Engineer: The target is a DUF1579 domain-containing protein from Verrucomicrobiota.

Target sequence: MKATSKLTLAAALCGLAVSLNAQPTLADLVAEAQADWMVGTWVGYADDGTQVTQTFSWDLDKQVIVMRGSAGDMSWMGVTSIDPTTGEPRYVGWDNRGTHSTGTWADEGGDVALRLESKQPDGQTRKMAVVFGRASGGRLEIRFHGVDQWGYIDYPARFSIQLKKKAETKKS

Starting binder: MSSSSSSAEDLHRRYRAAHELVLLLKFAKRNGDDYNTTIDAFLAENPELASPSFTEQLRLDPDEDVENVYYRLVLALKREQ

Here is the predicted structure of the unmutated complex.
């Protein structure tokens, strides 16, 4: 509600010139959501010992966030940018198995949620949600959820993992 | 059933309520608020969910994952028919 309300209020101020100058940048939205802490490289381990890596990085003078990740032989990347028509952040991503994903971002109880629709090479489509939260000790928690028949995030998460930020003083 | 349309709307409303309660509890966790006080306030705003059997099933321990409340509410709805 907070981020959406602020954006709606700014866009809805009557009597002001509505122009592209008033549209928030991706950097503005990330700062408003207090999500700058997520930028960096994160490393964790699944229950079976598989190392999981997730990176968030700015690109193109903060016009784009690039996401990259890996888990075993699986790897993925995606980008988030502002759709200039709607002013909303949009995600597009791919993996090394031929999957193509699109998604939208929203606040989810103070966490940052990415709702994905994924198309697989066999033509199947899957909907899911990935929720990014801050955990104790400066960790990133990533929770993987289904999406119910009404489009809401289904609870509880089907799987979660906690990751530690890769140390800047020692890269490993 | 004969009232499937009405039952579907009631089910949708209950699932939406369960989702909303999870969001309220996420904020309670961030704020250090008591979970069960938050649940009681939620039930006061949603009197159709305030039966004694629902209230007792919706209790959370302080260390418990707040997302667990969703499944408990959904299960309670199924047992209520």
């Amino acid at each position: 509600m907070k981020a959406t309300s602020k954006l709606t209020l700014a866009a809805a101020l009557c009597g002001l010139a509505v122009s592209l100058n008033a549209q928030p940048t991706l950097a503005d939205l990330v700062a408003e959501a207090q999500a700058d802490w997520m930028v960096g490289t994160w490393v964790g381990y699944a229950d079976d010992g598989t190392q999981v890596t997730q990176t968030f990085s700015w690109d193109l003078d903060k016009q784009v966030i690039v996401m990259r990740g890996s888990a075993g032989d699986m790897s993925w990347m995606g980008v988030t940018s502002i759709d200039p028509t709607t002013g909303e952040p949009r995600y597009v991503g791919w993996d090394n198995r031929g999957t193509h994903s699109t998604g939208t971002w929203a606040d989810e109880g103070g966490d940052v949620a990415l709702r994905l629709e994924s198309k697989q090479p066999d033509g199947q489509t899957r909907k899911m949600a990935v929720v990014f939260g801050r955990a104790s000790g400066g960790r990133l928690e990533i929770r993987f959820h289904g999406v119910d028949q009404w489009g809401y995030i289904d609870y509880p998460a089907r799987f979660s993992i906690q990751l530690k930020k890769k140390a800047e003083t020692k890269k490993s | 059933m004969s009232s499937s349309s009405s039952s579907a709307e009631d089910l949708h409303r209950r699932y939406r309520a369960a989702h909303e309660l999870v969001l309220l509890l996420k904020f309670a966790k961030r704020n250090g608020d008591d979970y069960n006080t938050t649940i009681d306030a939620f039930l006061a705003e949603n009197p159709e969910l305030a039966s004694p059997s629902f209230t007792e099933q919706l209790r959370l321990d302080p260390d418990e994952d707040v997302e667990n409340v969703y499944y408990r509410l959904v299960l309670a709805l199924k047992r209520e028919q």

Analyst: All structures and outcomes here are model predictions, not experimental measurements.

Engineer: The first round makes Leu23Phe, Arg30Lys and Asp65Phe in the binder. On its first helix, Leu23 touches target Glu108 and Gly109, while Arg30 hydrogen-bonds to the target's Gly110 backbone and salt-bridges Asp111. Asp65, in a loop, pairs with target Arg143. Is this a stronger predicted partner than the start, our reference?

Analyst: No, a much weaker one, with no reliable placement. Phenylalanine cannot form a salt bridge and lysine offers fewer hydrogen bonds than arginine, but the swaps' effects can't be separated.

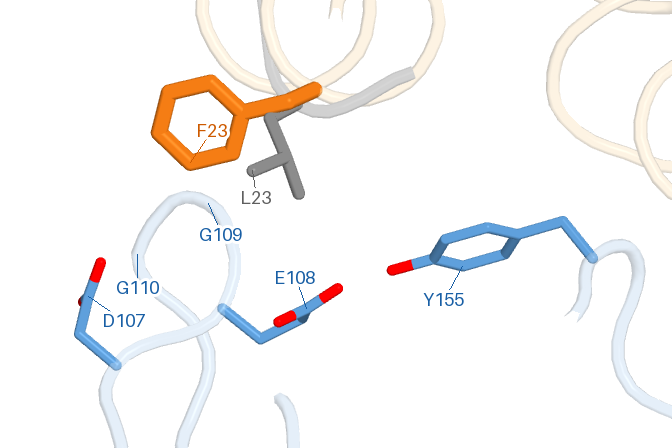
Leu23Phe laid onto the earlier pose near target Glu108 and Gly109, with the old side chain gray, the new one orange and target residues blue. In every panel, a dashed line is a polar contact in that particular model; the discussion ignores those that don't recur across predictions.

Engineer: His19 hydrogen-bonds to target Glu108 and touches Tyr152 and Tyr155. Phe27 covers target Gly109 and Gly110. Glu67, on the third helix, pairs with target Arg143 and bonds to the Ala157 backbone. True or false: His19Trp, Phe27Asn and Glu67Tyr weaken predicted binding.

Analyst: True, greatly, and the pose is uncertain. Crowding at 19, lost cover over the glycines or the missing charge at 67 could each contribute.

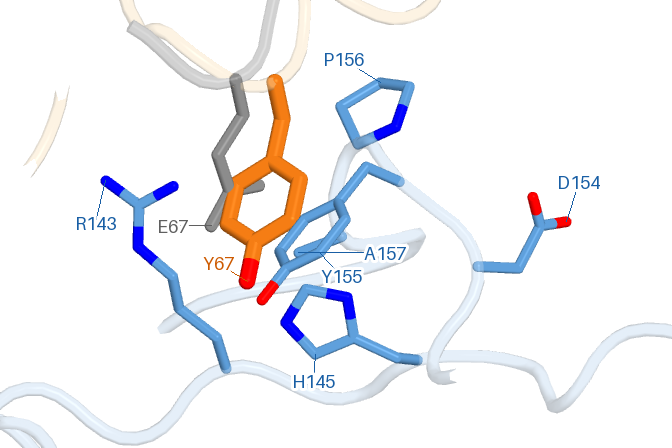
Glu67Tyr laid onto the earlier pose near target Arg143, Tyr155 and Pro156.

Engineer: His12 rests against target Trp150, while His19 and Leu23 both meet target Glu108. What do His12Thr, His19Ile and Leu23Tyr do to predicted binding?

Analyst: It becomes far weaker, with no trustworthy pose. Isoleucine cannot make His19's hydrogen bond, which may be part of the cost.

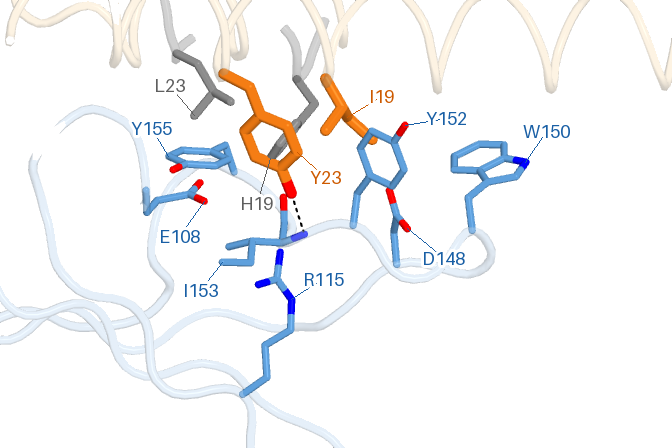
His19Ile and Leu23Tyr with target Glu108, Tyr152 and Tyr155.

Engineer: Could you check whether Arg30Leu and Glu67Lys give a stronger predicted partner? The old residues pair with target Asp111 and Arg143, respectively.

Analyst: No, a far weaker one that can't be placed reliably. Leucine has no charge to offer, and lysine would probably repel the target's arginine.

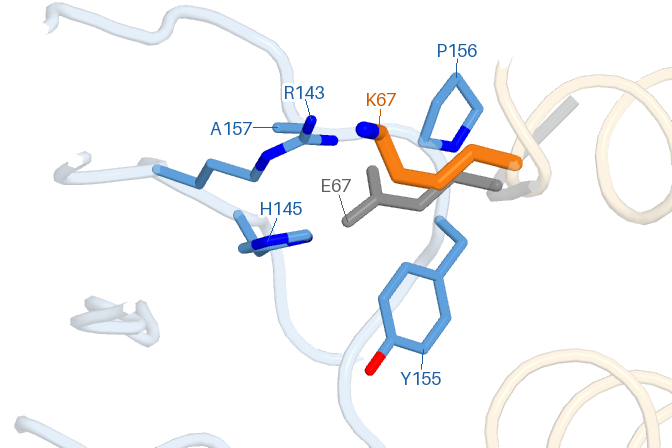
Glu67Lys laid onto the earlier pose near target Arg143 and His145.

Engineer: Tyr15 touches target Trp150, Val22 touches target Tyr155, and Phe27 lies over the glycine loop. True or false: Tyr15Ile, Val22Phe and Phe27Tyr weaken predicted binding.

Analyst: False, it strengthens, and this becomes the reference. Ile15 and Phe22 keep those partners. Tyr27 still covers the glycines and adds a hydrogen bond to target Asp107, while Lys26 gains one to the target's Glu108 backbone, though Asp65 loses its salt bridge. Tyrosine's hydroxyl plausibly helps, but no swap is isolated.

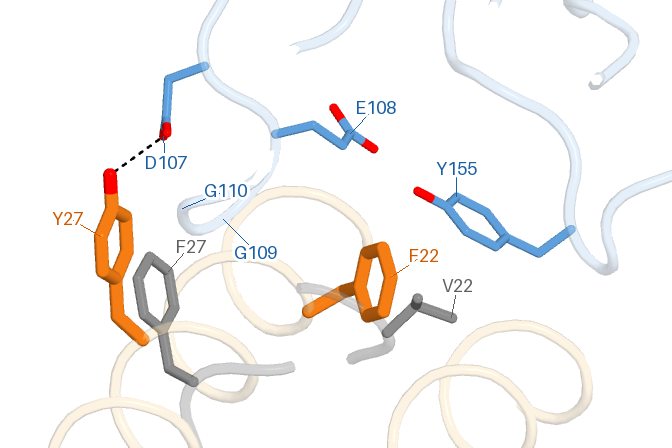
Phe27Tyr and Val22Phe with target Asp107, Gly109, Gly110 and Tyr155.

Engineer: Glu20 on the first helix, Gln57 in a loop and Leu75 on the third helix have no steady target contact. What follows for predicted binding from Glu20Arg, Gln57Ala and Leu75Ala?

Analyst: It weakens. The replacements make no steady contact either, so the interface doesn't explain it.

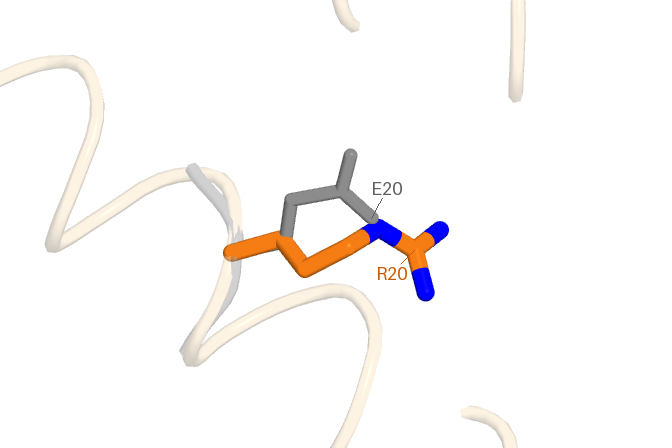
Glu20Arg, with no target residue close enough to draw.

Engineer: His19 bonds to target Glu108, Phe22 touches target Tyr155, and Arg30 pairs with target Asp111. Do His19Glu, Phe22Tyr and Arg30Ile make a stronger predicted partner?

Analyst: No, a much weaker one, without a dependable pose. This acidic patch probably resists another carboxylate, and isoleucine gives up the salt bridge.

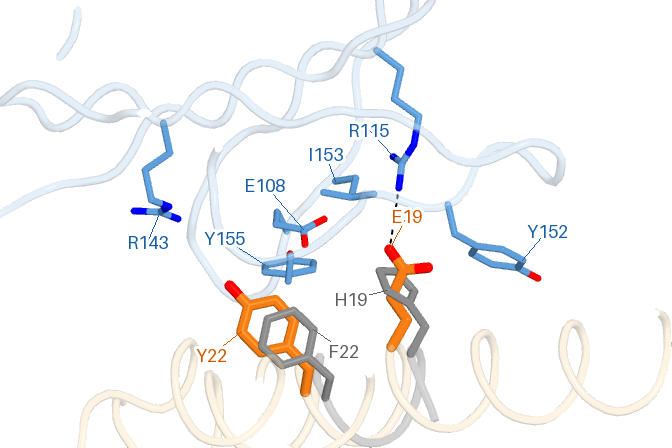
His19Glu and Phe22Tyr with target Glu108, Tyr152 and Tyr155.

Engineer: Glu20 lacks a steady partner, and Phe22 lies against target Tyr155. True or false: Glu20Arg with Phe22Ile weakens predicted binding.

Analyst: True. Ile22 keeps that contact, Arg20 finds none, and Asp65 regains its salt bridge to target Arg143, so the contacts don't account for the decline. Glu20Arg has now appeared in two weaker variants, though never alone.

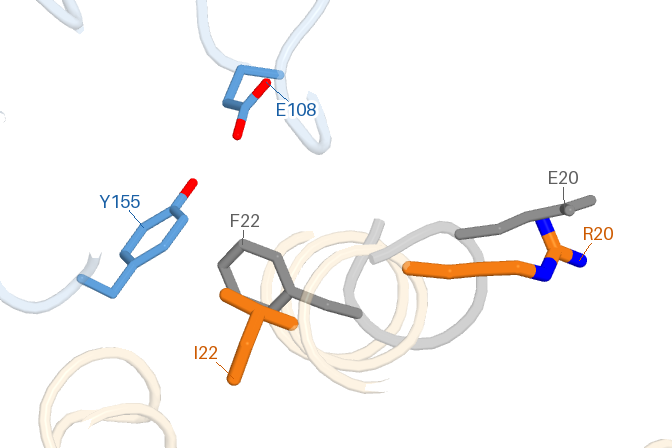
Phe22Ile and Glu20Arg with target Glu108 and Tyr155.

Engineer: Arg16 touches target Tyr152, Phe22 target Tyr155, and Leu23 target Glu108 and Gly109. How do Arg16Tyr, Phe22Leu and Leu23His affect predicted binding?

Analyst: It becomes weaker. All keep their partners, and hydrogen bonds appear from His23 to target Glu108, His12 to Tyr152 and Lys26 to Tyr155. The cause is unclear; extra hydrogen bonds need not repay the cost of shedding water.

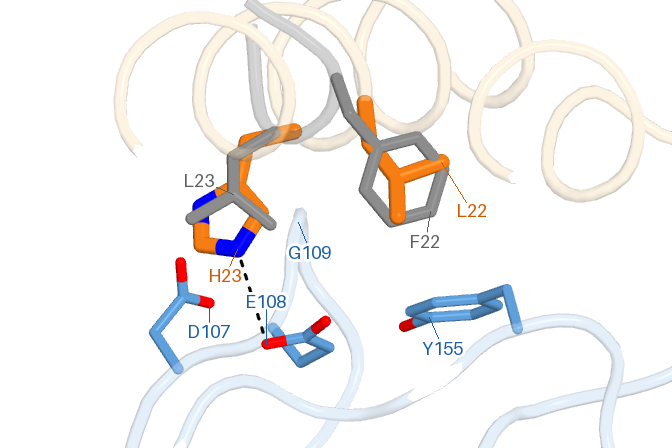
Leu23His and Phe22Leu with target Glu108, Gly109 and Tyr155.

Engineer: Tyr27 bonds to target Asp107 and covers the glycines; Glu67 pairs with target Arg143 and touches Tyr155. Would Tyr27Glu and Glu67Asp give a stronger predicted partner?

Analyst: No, a far weaker one. Glu27 only grazes target Gly109, Asp67 keeps Tyr155 but loses Arg143, and Arg30's salt bridge goes too. Aspartate is probably too short, while glutamate brings negative charge to an acidic loop.

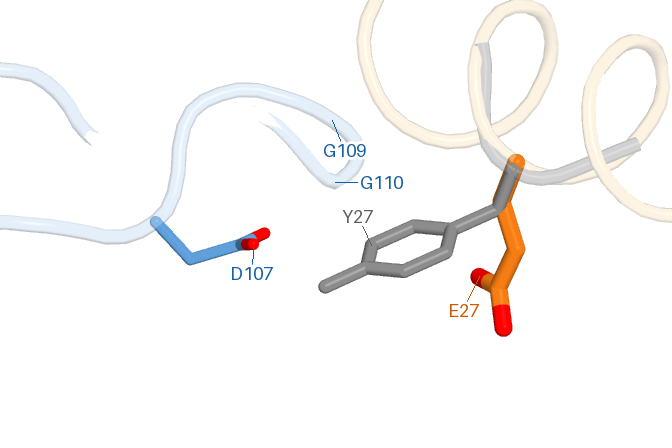
Tyr27Glu with target Asp107, Gly109 and Gly110.

Engineer: His12 meets target Trp150, Phe22 target Tyr155, and Arg30 target Asp111. True or false: His12Asn, Phe22Gly and Arg30Glu weaken predicted binding.

Analyst: True, sharply, and placement is unreliable. Glycine removes a side chain and tends to loosen helices, and Glu30 would likely repel the target's aspartate.

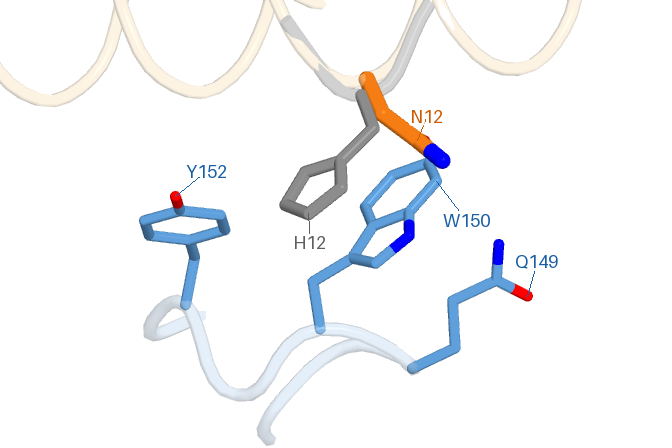
His12Asn laid onto the earlier pose near target Trp150 and Tyr152.

Engineer: His12 and Ile15 both touch target Trp150, and Glu67 pairs with target Arg143. What is the predicted consequence of His12Lys, Ile15Ala and Glu67Arg?

Analyst: Binding becomes far weaker, with no convincing pose. Alanine offers the tryptophan little surface, and Arg67 would face a like charge; either could matter.

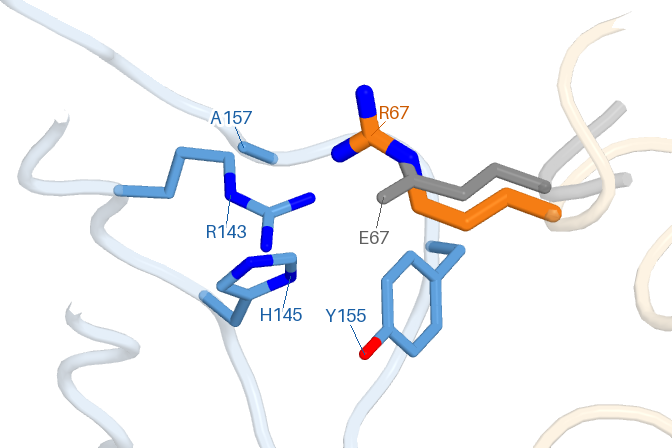
Glu67Arg laid onto the earlier pose near target Arg143 and His145.

Engineer: Phe22 contacts target Tyr155, Leu23 target Glu108 and Gly109, and Arg30 target Asp111. Can you check whether Phe22Lys, Leu23Phe and Arg30Glu make a stronger predicted partner?

Analyst: No, a much weaker one, and its position is uncertain. The charge reversal at 30 is again a suspect, though so are the other swaps.

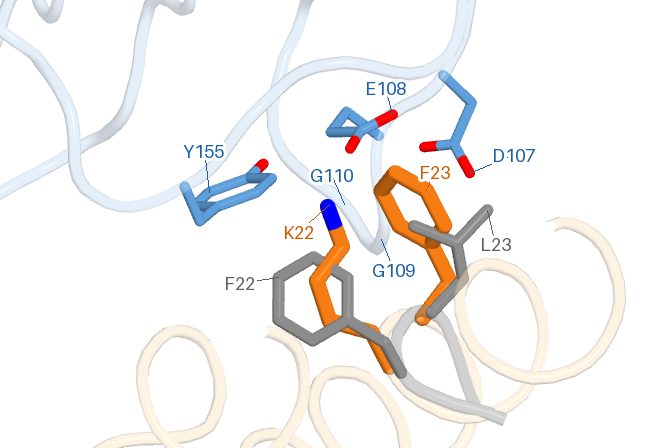
Phe22Lys and Leu23Phe laid onto the earlier pose near target Glu108, Gly109 and Tyr155.

Engineer: Phe22 sits against target Tyr155, while Leu73, on the third helix, has no steady target contact. True or false: Phe22Ile with Leu73Ile weakens predicted binding.

Analyst: False, it strengthens, and this is the new reference. Ile22 keeps its partner and Ile73 has none, but the pose shifts. His19 trades its hydrogen bond to target Glu108 for one to the Ile153 backbone and touches Tyr155, while Lys26 salt-bridges Glu108. The pair may seat the helices better. Phe22Ile lost ground alongside Glu20Arg, so its company evidently matters.

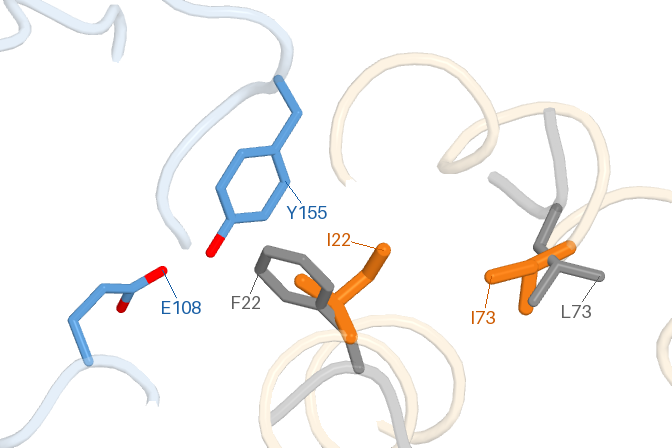
Phe22Ile and Leu73Ile with target Glu108 and Tyr155.

Engineer: In this reference, Leu11 touches target Trp150, and Tyr71, on the third helix, hydrogen-bonds to target Asp154. What do Leu11Phe and Tyr71Ala mean for predicted binding?

Analyst: It becomes far weaker. Phe11 still meets the tryptophan, but Ala71 loses steady contact. His12's hydrogen bond to target Trp150 and His19's to Ile153 also disappear, suggesting a disturbed fit along that loop.

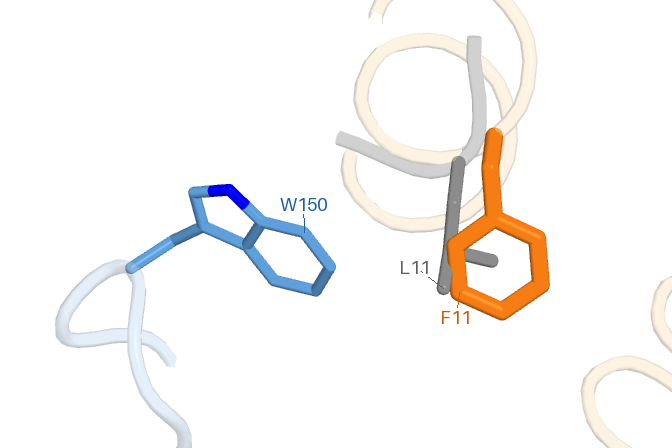
Leu11Phe with target Trp150.

Engineer: Leu11 and Ile15 touch target Trp150, Ile15 also reaches Tyr152, and Lys26 pairs with target Glu108. Do Leu11Arg, Ile15Val and Lys26Gln give a stronger predicted partner?

Analyst: No, a far weaker one. Arg11 and Val15 keep their aromatic partners, but neutral Gln26 retains only target Gly109. His12 loses its hydrogen bond, and His19 returns from target Ile153 to Glu108. Lost charge pairing and poorer hydrophobic fit may both contribute.

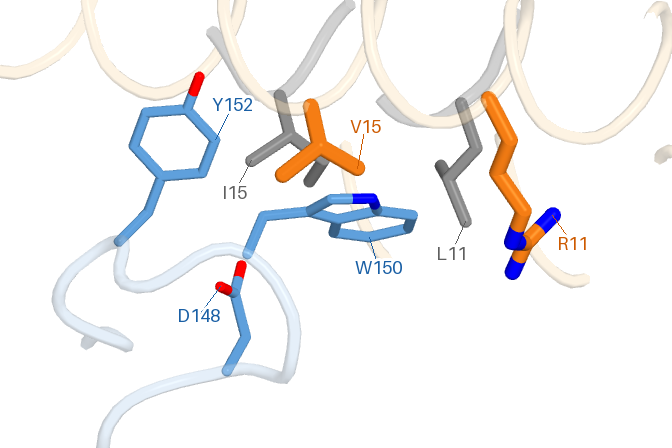
Ile15Val and Leu11Arg with target Asp148, Trp150 and Tyr152.

Engineer: Arg30 holds target Gly110 and Asp111, and Tyr71 bonds to target Asp154. True or false: Arg30Asn and Tyr71Val weaken predicted binding.

Analyst: True. Asn30 only brushes the glycines, and Val71 touches target Pro156 instead. Lys26 switches from target Glu108 to Asp111, perhaps partly filling in for the arginine.

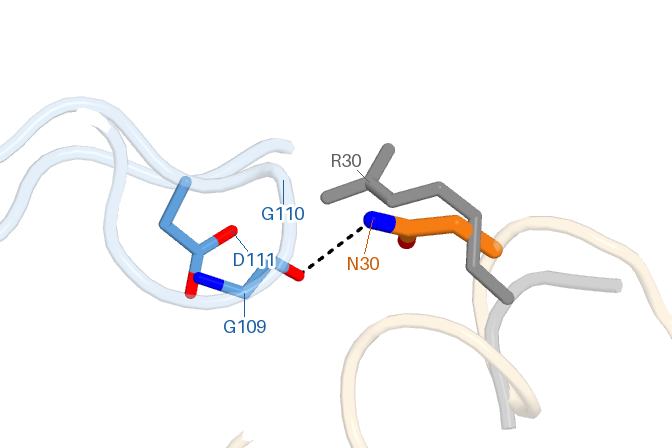
Arg30Asn with target Gly109, Gly110 and Asp111.

Engineer: Ile22 lies against target Tyr155, while Asp65 and Asn68 only skim target Arg143 and Pro156, respectively. How do Ile22Lys, Asp65Met and Asn68Asp change predicted binding?

Analyst: It becomes far weaker. Met65 and Asp68 have no steady contacts, and the pose shifts. Lys22 keeps target Tyr155 and pairs with Glu108, but Lys26 moves to Asp111 and His19 loses Ile153 and Tyr155. The new salt bridge seems to displace existing interactions.

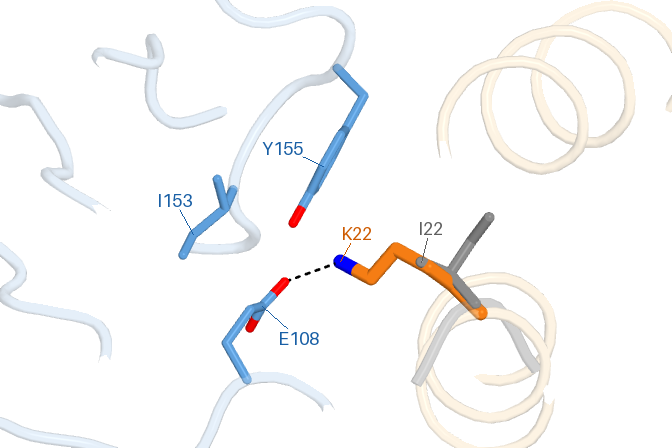
Ile22Lys with target Glu108, Ile153 and Tyr155.

Engineer: Which design is best overall?

Analyst: The one from round fourteen, carrying Tyr15Ile, Val22Ile, Phe27Tyr and Leu73Ile. It is predicted to bind far better than the start, with a confidently modelled interface.

Final binder: MSSSSSSAEDLHRRIRAAHELILLLKYAKRNGDDYNTTIDAFLAENPELASPSFTEQLRLDPDEDVENVYYRIVLALKREQ

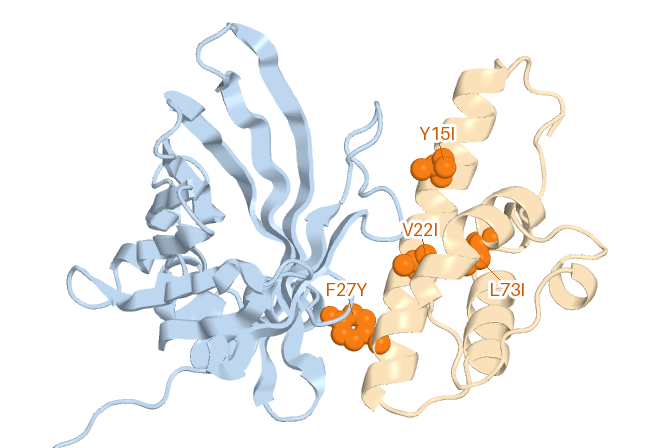
The final complex, with the target pale blue, the binder pale orange and side chains that differ from the start as orange spheres.

Engineer: What does this target want from a binder?

Analyst: The predictions favor a helix spanning two target loops. Against the aromatic loop, with Trp150, Tyr152 and Tyr155, they favor aliphatic side chains at binder positions 11, 15 and 22, hydrogen-bonding histidines at 12 and 19, and Arg16 alongside. Against the acidic loop from Asp107 to Asp111, they favor Leu23, positive charges at 26 and 30, and a tyrosine at 27 that covers the glycines and bonds to Asp107. On the third helix, Glu67 reaches target Arg143, Tyr70 meets Tyr155, and Tyr71 bonds to Asp154.

They disfavor acids facing the acidic loop, a shorter or positive side chain at 67, lysine at 22, and replacing Arg30 or shrinking Tyr71. Positions away from the target also appear to matter. Every round combines swaps, so each single-position preference remains an inference.